User: The target is a putative polyhydroxyalkanoic acid system protein from Chromatiaceae. Its sequence is: MSRIHFTRRHRLGVDEARVRISEVAQRLEREFHVACRWQGNRLSFKRSGVSGRIDVGEDAVTLDVHLGLFLLPMRQTIANRIDDKLTHVLS

My starting antibody Fv is: VH: EVQLVESGGGLVQPGGSLRLSCAASGFTLSEKAIHWVRQATGKGLEWVSGIYPSGLIIYPDSVKGRFTISRENAKNSLYLQMNSLRAGDTAVYYCARLVIIEEDLDVLFTVWGQGTTVTVSS VL: DIQMTQSPSTLSASVGDRVTITCRASQSIDIFLAWYQQKPGKAPKLLIYKASTLQSGVPSRFSGSGSGTEFTLTISSLQPDDFATYYCKQYDDTVTFGQGTKVEIK

Predicted structure:
Amino acid sequence: MSRIHFTRRHRLGVDEARVRISEVAQRLEREFHVACRWQGNRLSFKRSGVSGRIDVGEDAVTLDVHLGLFLLPMRQTIANRIDDKLTHVLS
Amino acid sequence: EVQLVESGGGLVQPGGSLRLSCAASGFTLSEKAIHWVRQATGKGLEWVSGIYPSGLIIYPDSVKGRFTISRENAKNSLYLQMNSLRAGDTAVYYCARLVIIEEDLDVLFTVWGQGTTVTVSS
Amino acid sequence: DIQMTQSPSTLSASVGDRVTITCRASQSIDIFLAWYQQKPGKAPKLLIYKASTLQSGVPSRFSGSGSGTEFTLTISSLQPDDFATYYCKQYDDTVTFGQGTKVEIK
């Protein structure tokens, strides 16, 4: 209920996938005030009411997001936005 | 024309119970996020409960287990059942419509009632 | 919890004065701060959100600024209708209000 979790496959390899995800992360930092930090192949991100991580693998990425209390009703909207972005970036 | 009206406040002893009501007009209450916010005399505002259209309910730790929010769609009304009341619960209680702006996820209280006063005497 | 501290607690001013109210957060809240106005016996009214975005219908003499831990509300030329108590509210992690700043007629 307070979590969003999914896996998306890709054919990019870990290095290219990480580059593309880094470009999205930089846009999120500028446009939506999202704080992002890499640790190995894990991108952690946080902004008001939303925190999570993307684990970048050789053939898939795994997303795990936790929502704060006030944003729980936006769960599906937030999940759809992230899924759309990842699908576009990893295609 | 959009309006929220609170009622049910009063004087109650510590350990007692009280049920507040919030009647909505000009909109369907079950389609909006409605929250309770309280204000102790001469102090700031404090969020105390909320219910979303889906039926999702949230509480801060300070009232969880003691307060219960509910709604009665047939009467377009919201309720706050307050149990195990303490002197620190003395406040004016407002119901307020909460909006989350989709683009930036801003969390804002936009429509408020006039408030109802709860006094817990000790 | 993120604590919000306002200063001053009370401010005396005359019509026409420039008024500045400060709000400090106990940790960074980026720009996720709103300002509310409350007159005696009335419910609060939203003035500003995202630190500096003016709510519809709010006079342009109100402005907000700041990010991180320090925020200000400015009234460029105080009007009789502006004597009220002003509250900041963070919405970065749940919601927390400041204790308020009362603006009184001098």

Where does it sit on the target?

Advisor: It covers a hydrophobic stretch from Leu69 to Met74 and a more polar patch around His33, Arg47 and Ser48. All structures and outcomes here are computed predictions, untested by experiment. H: and L: mark the antibody's heavy and light chains, target residues have no prefix, and numbering is sequential along each chain.

User: H:Glu102 in CDR-H3 touches Met74 and Arg81, and L:Asp30 in CDR-L1 hydrogen-bonds to His33. If built, would H:Glu102Thr with L:Asp30Gln beat the starting baseline?

Advisor: Probably not; they are predicted to be even, so the baseline stays. Threonine keeps both contacts, and glutamine bonds to the His33 backbone. The Arg81 bond uses the antibody's backbone, which may explain the tolerance.

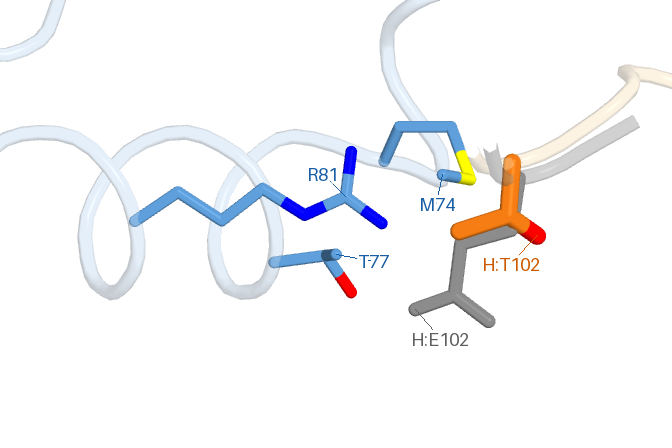
H:Glu102Thr beside Met74, Thr77 and Arg81, with the old side chain gray, the new one orange and target residues blue. Each close-up shows one of several predicted models, with close polar atoms joined by dashes; the text counts only contacts that most of the models share.

User: H:Asp104 bonds to Arg47 through its backbone, and L:Phe32 lies against His33, Arg47 and Ser48. Would ordering H:Asp104Ser with L:Phe32Tyr give me a better binder?

Advisor: Yes, a better one by prediction, and it becomes the baseline. Serine keeps the backbone bond, while tyrosine still packs against Arg47 and Ser48 and bonds to the His33 backbone. Its hydroxyl may suit this polar patch, though either mutation could be responsible.

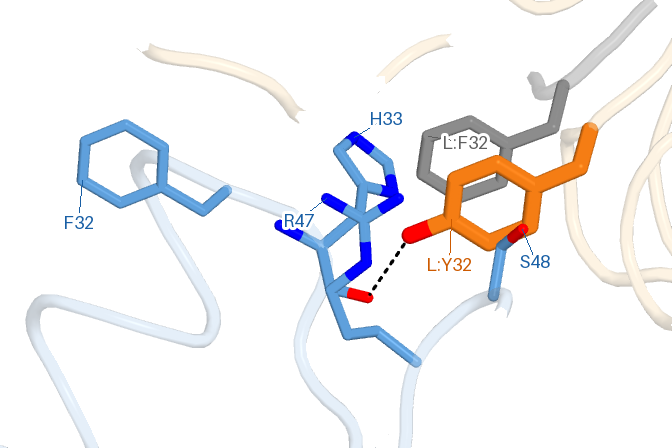
L:Phe32Tyr with target Phe32, His33, Arg47 and Ser48.

User: H:Leu56 in CDR-H2 touches Leu72 and Pro73, and H:Leu98 in CDR-H3 touches Phe70. Up, down or flat: how does H:Leu56Val with H:Leu98Thr affect binding?

Advisor: Sharply down, in the prediction. Valine reaches only Pro73, and threonine loses Phe70. The shorter side chains probably leave the hydrophobic stretch poorly covered.

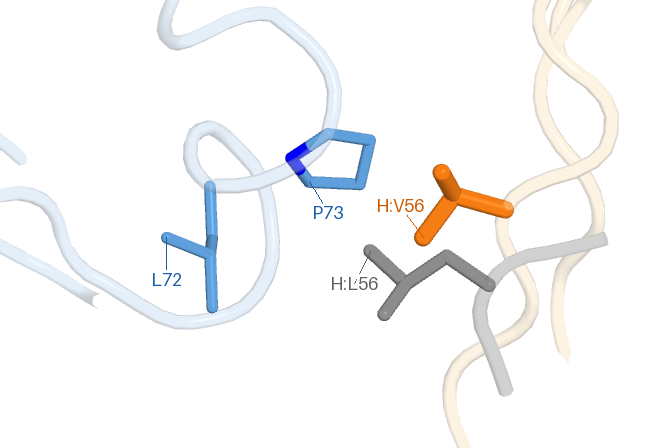
H:Leu56Val beside Leu72 and Pro73.

User: H:Tyr52 in CDR-H2 bonds to the Phe70 backbone and touches Pro73, while H:Ser104 bonds to Arg47. Would H:Tyr52Phe with H:Ser104Asp beat the baseline?

Advisor: Probably not; it is expected to fall short. Phenylalanine packs against Phe70 and Pro73 without the hydrogen bond, and aspartate keeps the backbone bond to Arg47. The cost could lie in the lost hydroxyl or the restored aspartate.

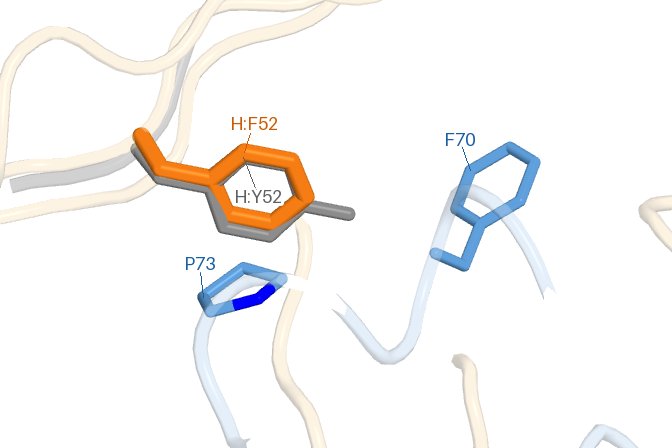
H:Tyr52Phe beside Phe70 and Pro73.

User: In CDR-H3, H:Ile100 rests on Leu71 and Met74, and the H:Glu102 backbone bonds to Arg81. Would H:Ile100Thr with H:Glu102Asp give me a better binder?

Advisor: No, a much worse one is predicted. Threonine only grazes Met74, and aspartate has no stable contact. Losing both hydrophobic packing and the Arg81 bond plausibly loosens the loop's hold.

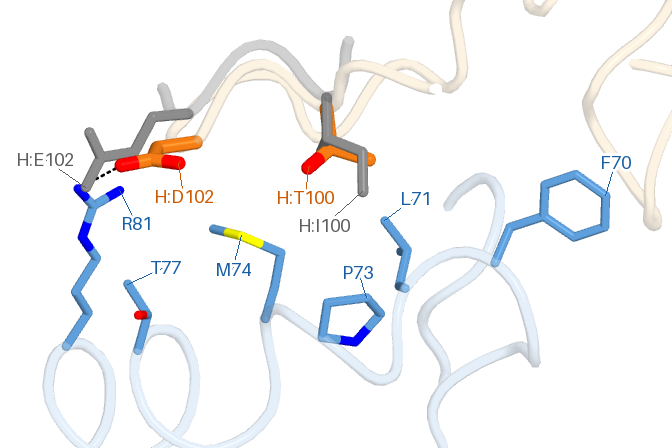
H:Ile100Thr and H:Glu102Asp with Phe70, Leu71, Pro73, Met74, Thr77 and Arg81.

User: In CDR-L3, the L:Tyr91 backbone bonds to Ser48, and L:Val95 touches Phe70. Up, down or flat for L:Tyr91Phe with L:Val95Ile?

Advisor: Predicted binding goes up, making this the baseline. Phenylalanine keeps the bond and adds packing against Ser48 and Leu71, isoleucine stays on Phe70, and L:Tyr32 gains bonds to Arg47 and the backbone of target Phe32. Together, the more hydrophobic side chains may fit better around Phe70 and Leu71.

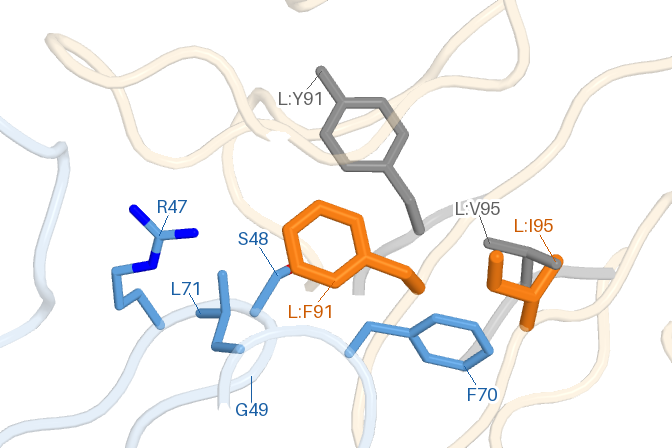
L:Tyr91Phe and L:Val95Ile with Arg47, Ser48, Gly49, Phe70 and Leu71.

User: H:Leu56 covers Leu72 and Pro73, while L:Asp92 forms a salt bridge with Lys46 and bonds to the Gly49 backbone. If built, would H:Leu56Trp with L:Asp92His beat the baseline?

Advisor: Probably not; it is predicted to fall far short. Tryptophan touches only Leu72. Histidine bonds to Ser48 and Gly49 but loses the salt bridge, a likely cost, although tryptophan's bulk may also matter.

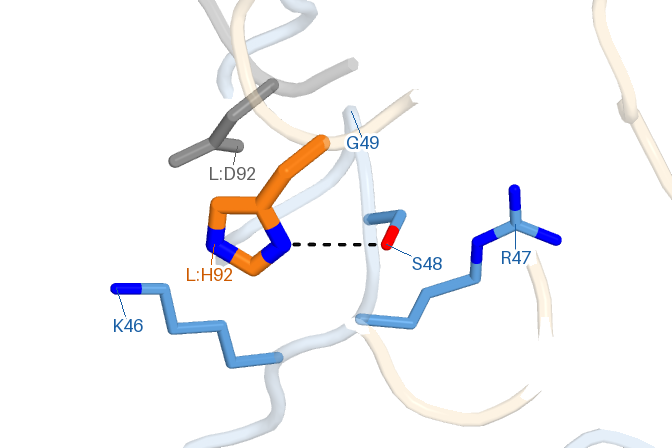
L:Asp92His with Lys46, Arg47, Ser48 and Gly49.

User: H:Tyr52 contacts Phe70 and Pro73, and H:Glu102 contacts Met74 and Arg81. Would ordering H:Tyr52Thr with H:Glu102Arg get me a better binder?

Advisor: No, an equivalent one is expected, so the baseline stands. Threonine keeps only Pro73, and arginine just brushes Thr77. The contacts don't explain why these losses cost so little.

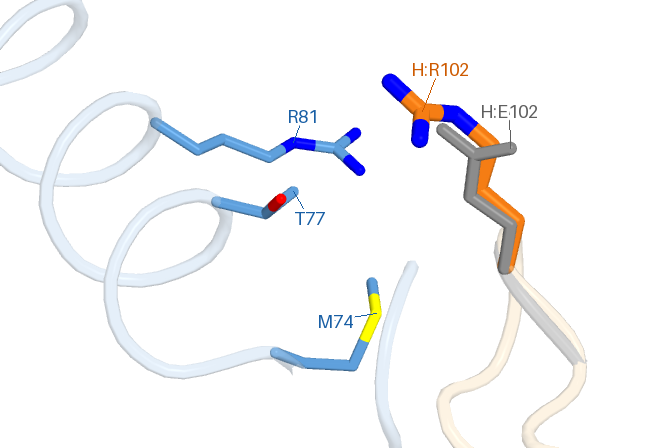
H:Glu102Arg beside Met74, Thr77 and Arg81.

User: H:Leu56 sits on Leu72 and Pro73, while L:Ile29 in CDR-L1 hardly reaches Ser48. Up, down or flat for H:Leu56Glu with L:Ile29Met?

Advisor: Flat, as modelled, and neither is kept. Glutamate skims Leu72 and Arg75, and methionine makes no lasting contact. New bonds from H:Tyr52 and L:Asp30 to the target backbone may offset the lost packing.

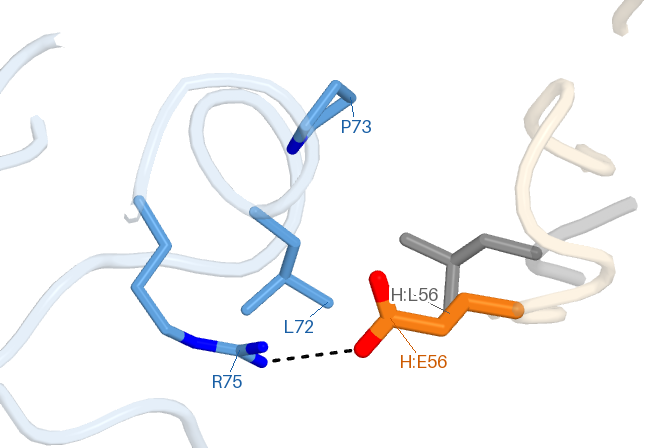
H:Leu56Glu beside Leu72, Pro73 and Arg75.

User: L:Phe91 packs against Ser48 and Leu71, and L:Thr94 grazes Phe70. Would a design with L:Phe91Lys and L:Thr94Ile outdo the baseline?

Advisor: Probably not; its computed binding is far worse. Lysine gives up the ring's packing and puts a positive charge near Arg47, which probably repels it. Isoleucine only brushes Leu69 and Phe70.

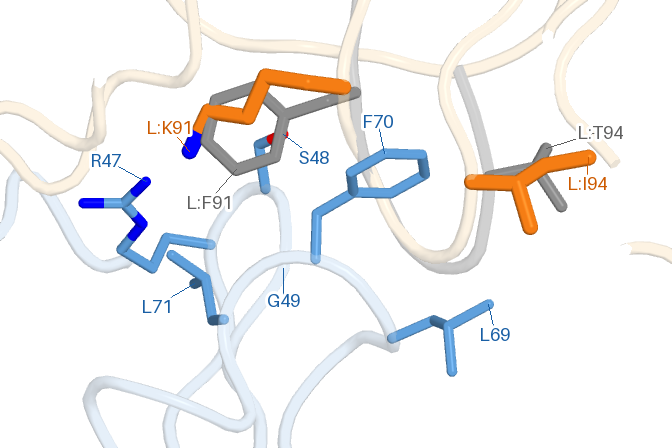
L:Phe91Lys and L:Thr94Ile with Arg47, Ser48, Leu69, Phe70 and Leu71.

User: L:Tyr32 contacts target Phe32, Arg47 and Ser48, and L:Phe91 contacts Ser48 and Leu71. Would L:Tyr32Gly with L:Phe91Tyr be a better binder to order?

Advisor: No, it is predicted to be worse. Glycine offers only a backbone bond to Ser48, and the new tyrosine has no stable contact. Losing the packing of both rings is the likely cause.

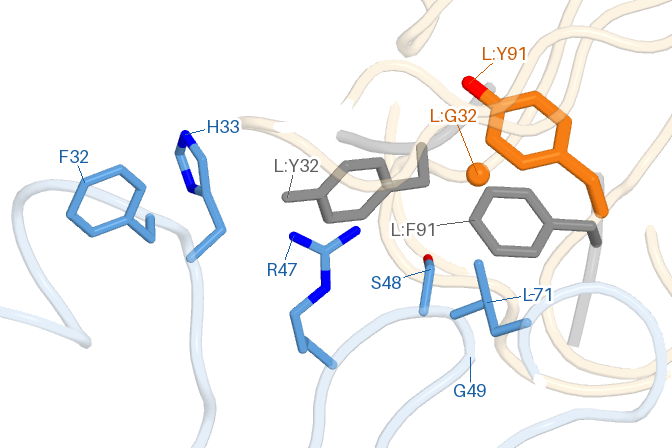
L:Tyr32Gly and L:Phe91Tyr with target Phe32, His33, Arg47, Ser48 and Leu71.

User: H:Leu56 touches Leu72 and Pro73, and H:Leu105 in CDR-H3 lies against Leu71, Met74 and Ile78. Up, down or flat for H:Leu56Gln with H:Leu105Ala?

Advisor: Down, by prediction. Glutamine loses Pro73, and alanine no longer reaches Ile78. Since an earlier design tolerates glutamate in place of H:Leu56, the small alanine is the likelier cause.

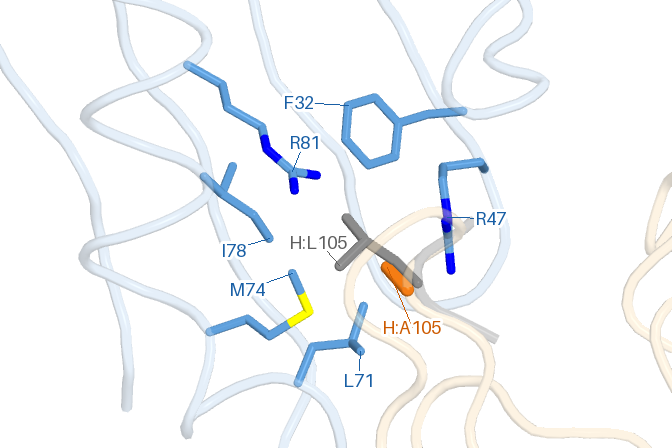
H:Leu105Ala with Arg47, Leu71, Met74 and Ile78.

User: H:Tyr52 bonds to Phe70 and touches Pro73, while H:Glu103 skims target Phe32 and Arg81. If built, would H:Tyr52Trp with H:Glu103Asn beat the baseline?

Advisor: Probably not; they are modelled as even, so the baseline holds. Tryptophan lies against Phe70 and Pro73, perhaps making up for the lost hydrogen bond. Asparagine stays as peripheral as the glutamate.

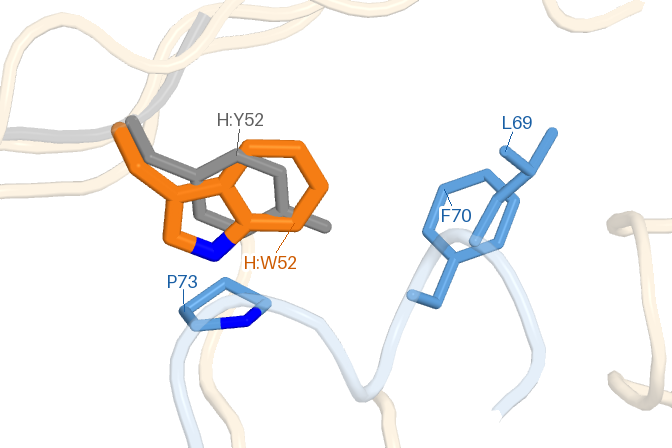
H:Tyr52Trp beside Leu69, Phe70 and Pro73.

User: H:Val107 in CDR-H3 touches Phe70, and L:Phe91 rests on Ser48 and Leu71. Would H:Val107Ala with L:Phe91His give me a better binder?

Advisor: No, a far worse one is expected. Alanine scarcely reaches Phe70, histidine keeps only the backbone bond to Ser48, and H:Tyr52 loses its bond to Phe70. Both mutations probably thin the hydrophobic centre of the interface.

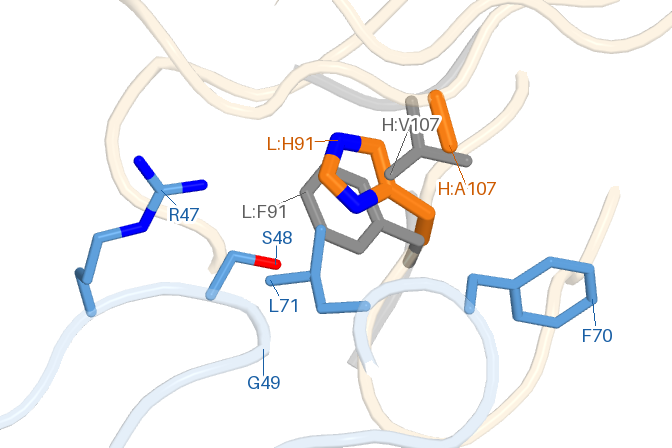
L:Phe91His and H:Val107Ala with Arg47, Ser48, Gly49, Phe70 and Leu71.

User: H:Tyr52 bonds to Phe70 and touches Pro73, while L:Asp93 in CDR-L3 lightly brushes His66 and Gly68 through Phe70. Up, down or flat for H:Tyr52Phe with L:Asp93Glu?

Advisor: Up, in the prediction, and this becomes the baseline. Phenylalanine packs against Phe70 and Pro73, while glutamate bonds to His66 and pairs backbone to backbone with Leu69. Its longer reach is a plausible reason, since H:Tyr52Phe also appears in a design that falls short, but neither mutation is seen alone.

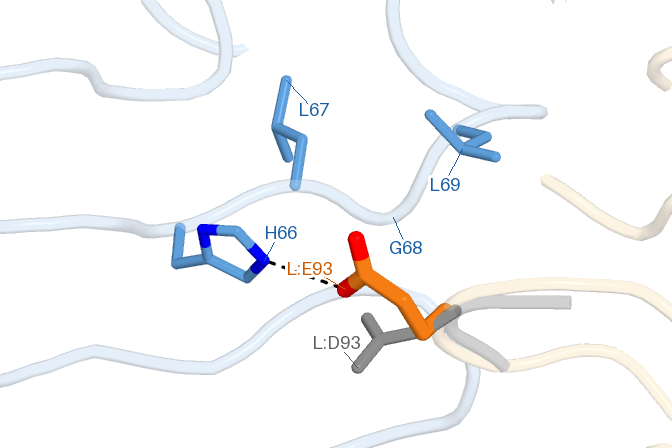
L:Asp93Glu with His66, Leu67, Gly68 and Leu69.

User: H:Leu98 rests on Phe70, and L:Ile29 grazes Ser48. Would H:Leu98Trp with L:Ile29Val beat this baseline?

Advisor: Probably not; predicted binding is weaker. Tryptophan still touches Phe70, and valine gains a backbone bond to Ser48. The contacts don't explain the drop, though the large ring may crowd its neighbours.

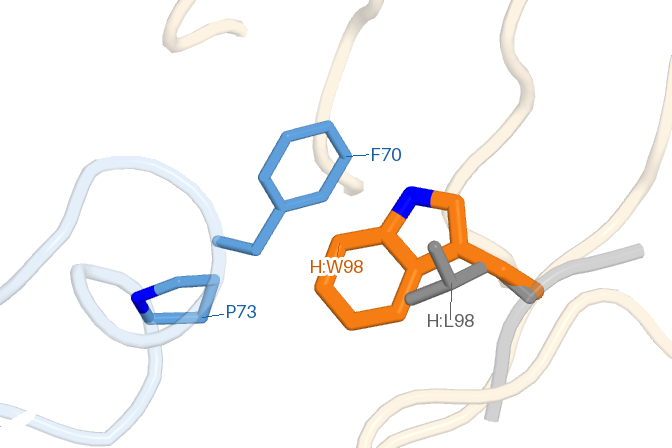
H:Leu98Trp beside Phe70 and Pro73.

User: H:Phe52 covers Phe70 and Pro73, and the H:Ser104 backbone bonds to Arg47. Would ordering H:Phe52Ile with H:Ser104Gly improve my binder?

Advisor: No, it is predicted to be much worse. The antibody shifts on the target: isoleucine meets Leu69 and Phe70, glycine bonds to the Leu69 backbone, and H:Leu56 leaves Leu72 and Pro73. A more flexible CDR-H3 or the altered packing in CDR-H2 could drive the move.

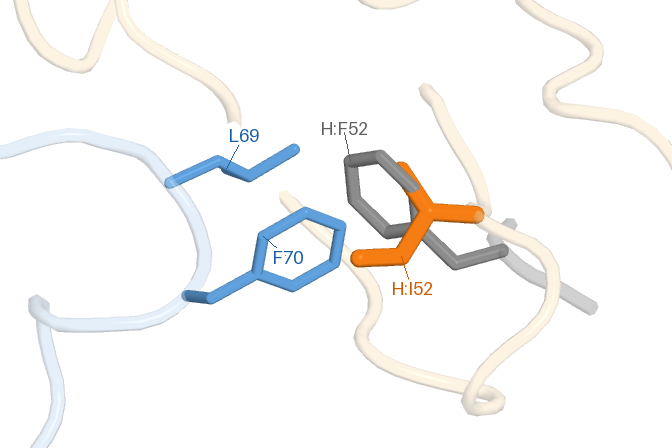
H:Phe52Ile beside Leu69 and Phe70, with the old binder laid onto the new pose.

User: H:Leu98 touches Phe70, and H:Glu102 holds Arg81 by a backbone bond and a salt bridge. Up, down or flat for H:Leu98Lys with H:Glu102Tyr?

Advisor: Steeply down, as computed. Lysine touches Phe70 and bonds to its backbone, while H:Phe52 loses its contact there. Tyrosine trades the salt bridge for packing against Met74 and Thr77. Burying a charge beside Phe70 is probably costly, and the lost salt bridge may add to that.

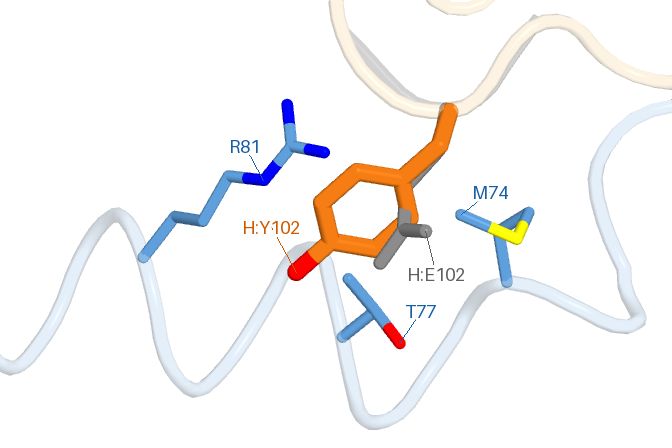
H:Glu102Tyr beside Met74, Thr77 and Arg81.

User: Which design is best overall?

Advisor: The one carrying H:Tyr52Phe, H:Asp104Ser, L:Phe32Tyr, L:Tyr91Phe, L:Asp93Glu and L:Val95Ile. It is predicted to bind far better than the start, with a confidently modelled interface. Its sequence is: VH: EVQLVESGGGLVQPGGSLRLSCAASGFTLSEKAIHWVRQATGKGLEWVSGIFPSGLIIYPDSVKGRFTISRENAKNSLYLQMNSLRAGDTAVYYCARLVIIEESLDVLFTVWGQGTTVTVSS VL: DIQMTQSPSTLSASVGDRVTITCRASQSIDIYLAWYQQKPGKAPKLLIYKASTLQSGVPSRFSGSGSGTEFTLTISSLQPDDFATYYCKQFDETITFGQGTKVEIK

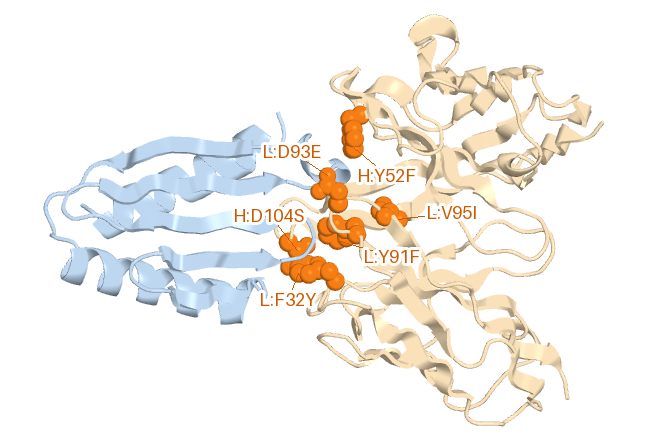
The final complex, with the target pale blue, the binder pale orange and side chains that differ from the start as orange spheres.

User: What does this target want from a binder?

Advisor: The predictions favor a snug, largely hydrophobic enclosure for Phe70, built from H:His35, H:Trp47, H:Phe52, H:Ile58, H:Leu98, H:Val107 and L:Ile95. Beside it, they favor sizeable aliphatic side chains over Met74, as with H:Ile100 and H:Leu105, and the nonpolar ring of L:Phe91 against Leu71.

Around that centre, they favor matched polar partners: L:Tyr32 at Arg47, L:Asp92 at Lys46 and L:Glu93 at His66, with H:Ser104 bonding to Arg47 through its backbone. Heavy-chain positions 52, 56 and 102 accept some quite different side chains.

Designs fare worse in the predictions when they shrink the central side chains, put bulk or charge in place of H:Leu98, bring a positive charge near Arg47 or give up the Lys46 salt bridge. Because the mutations come in pairs, each preference at a single position remains an inference.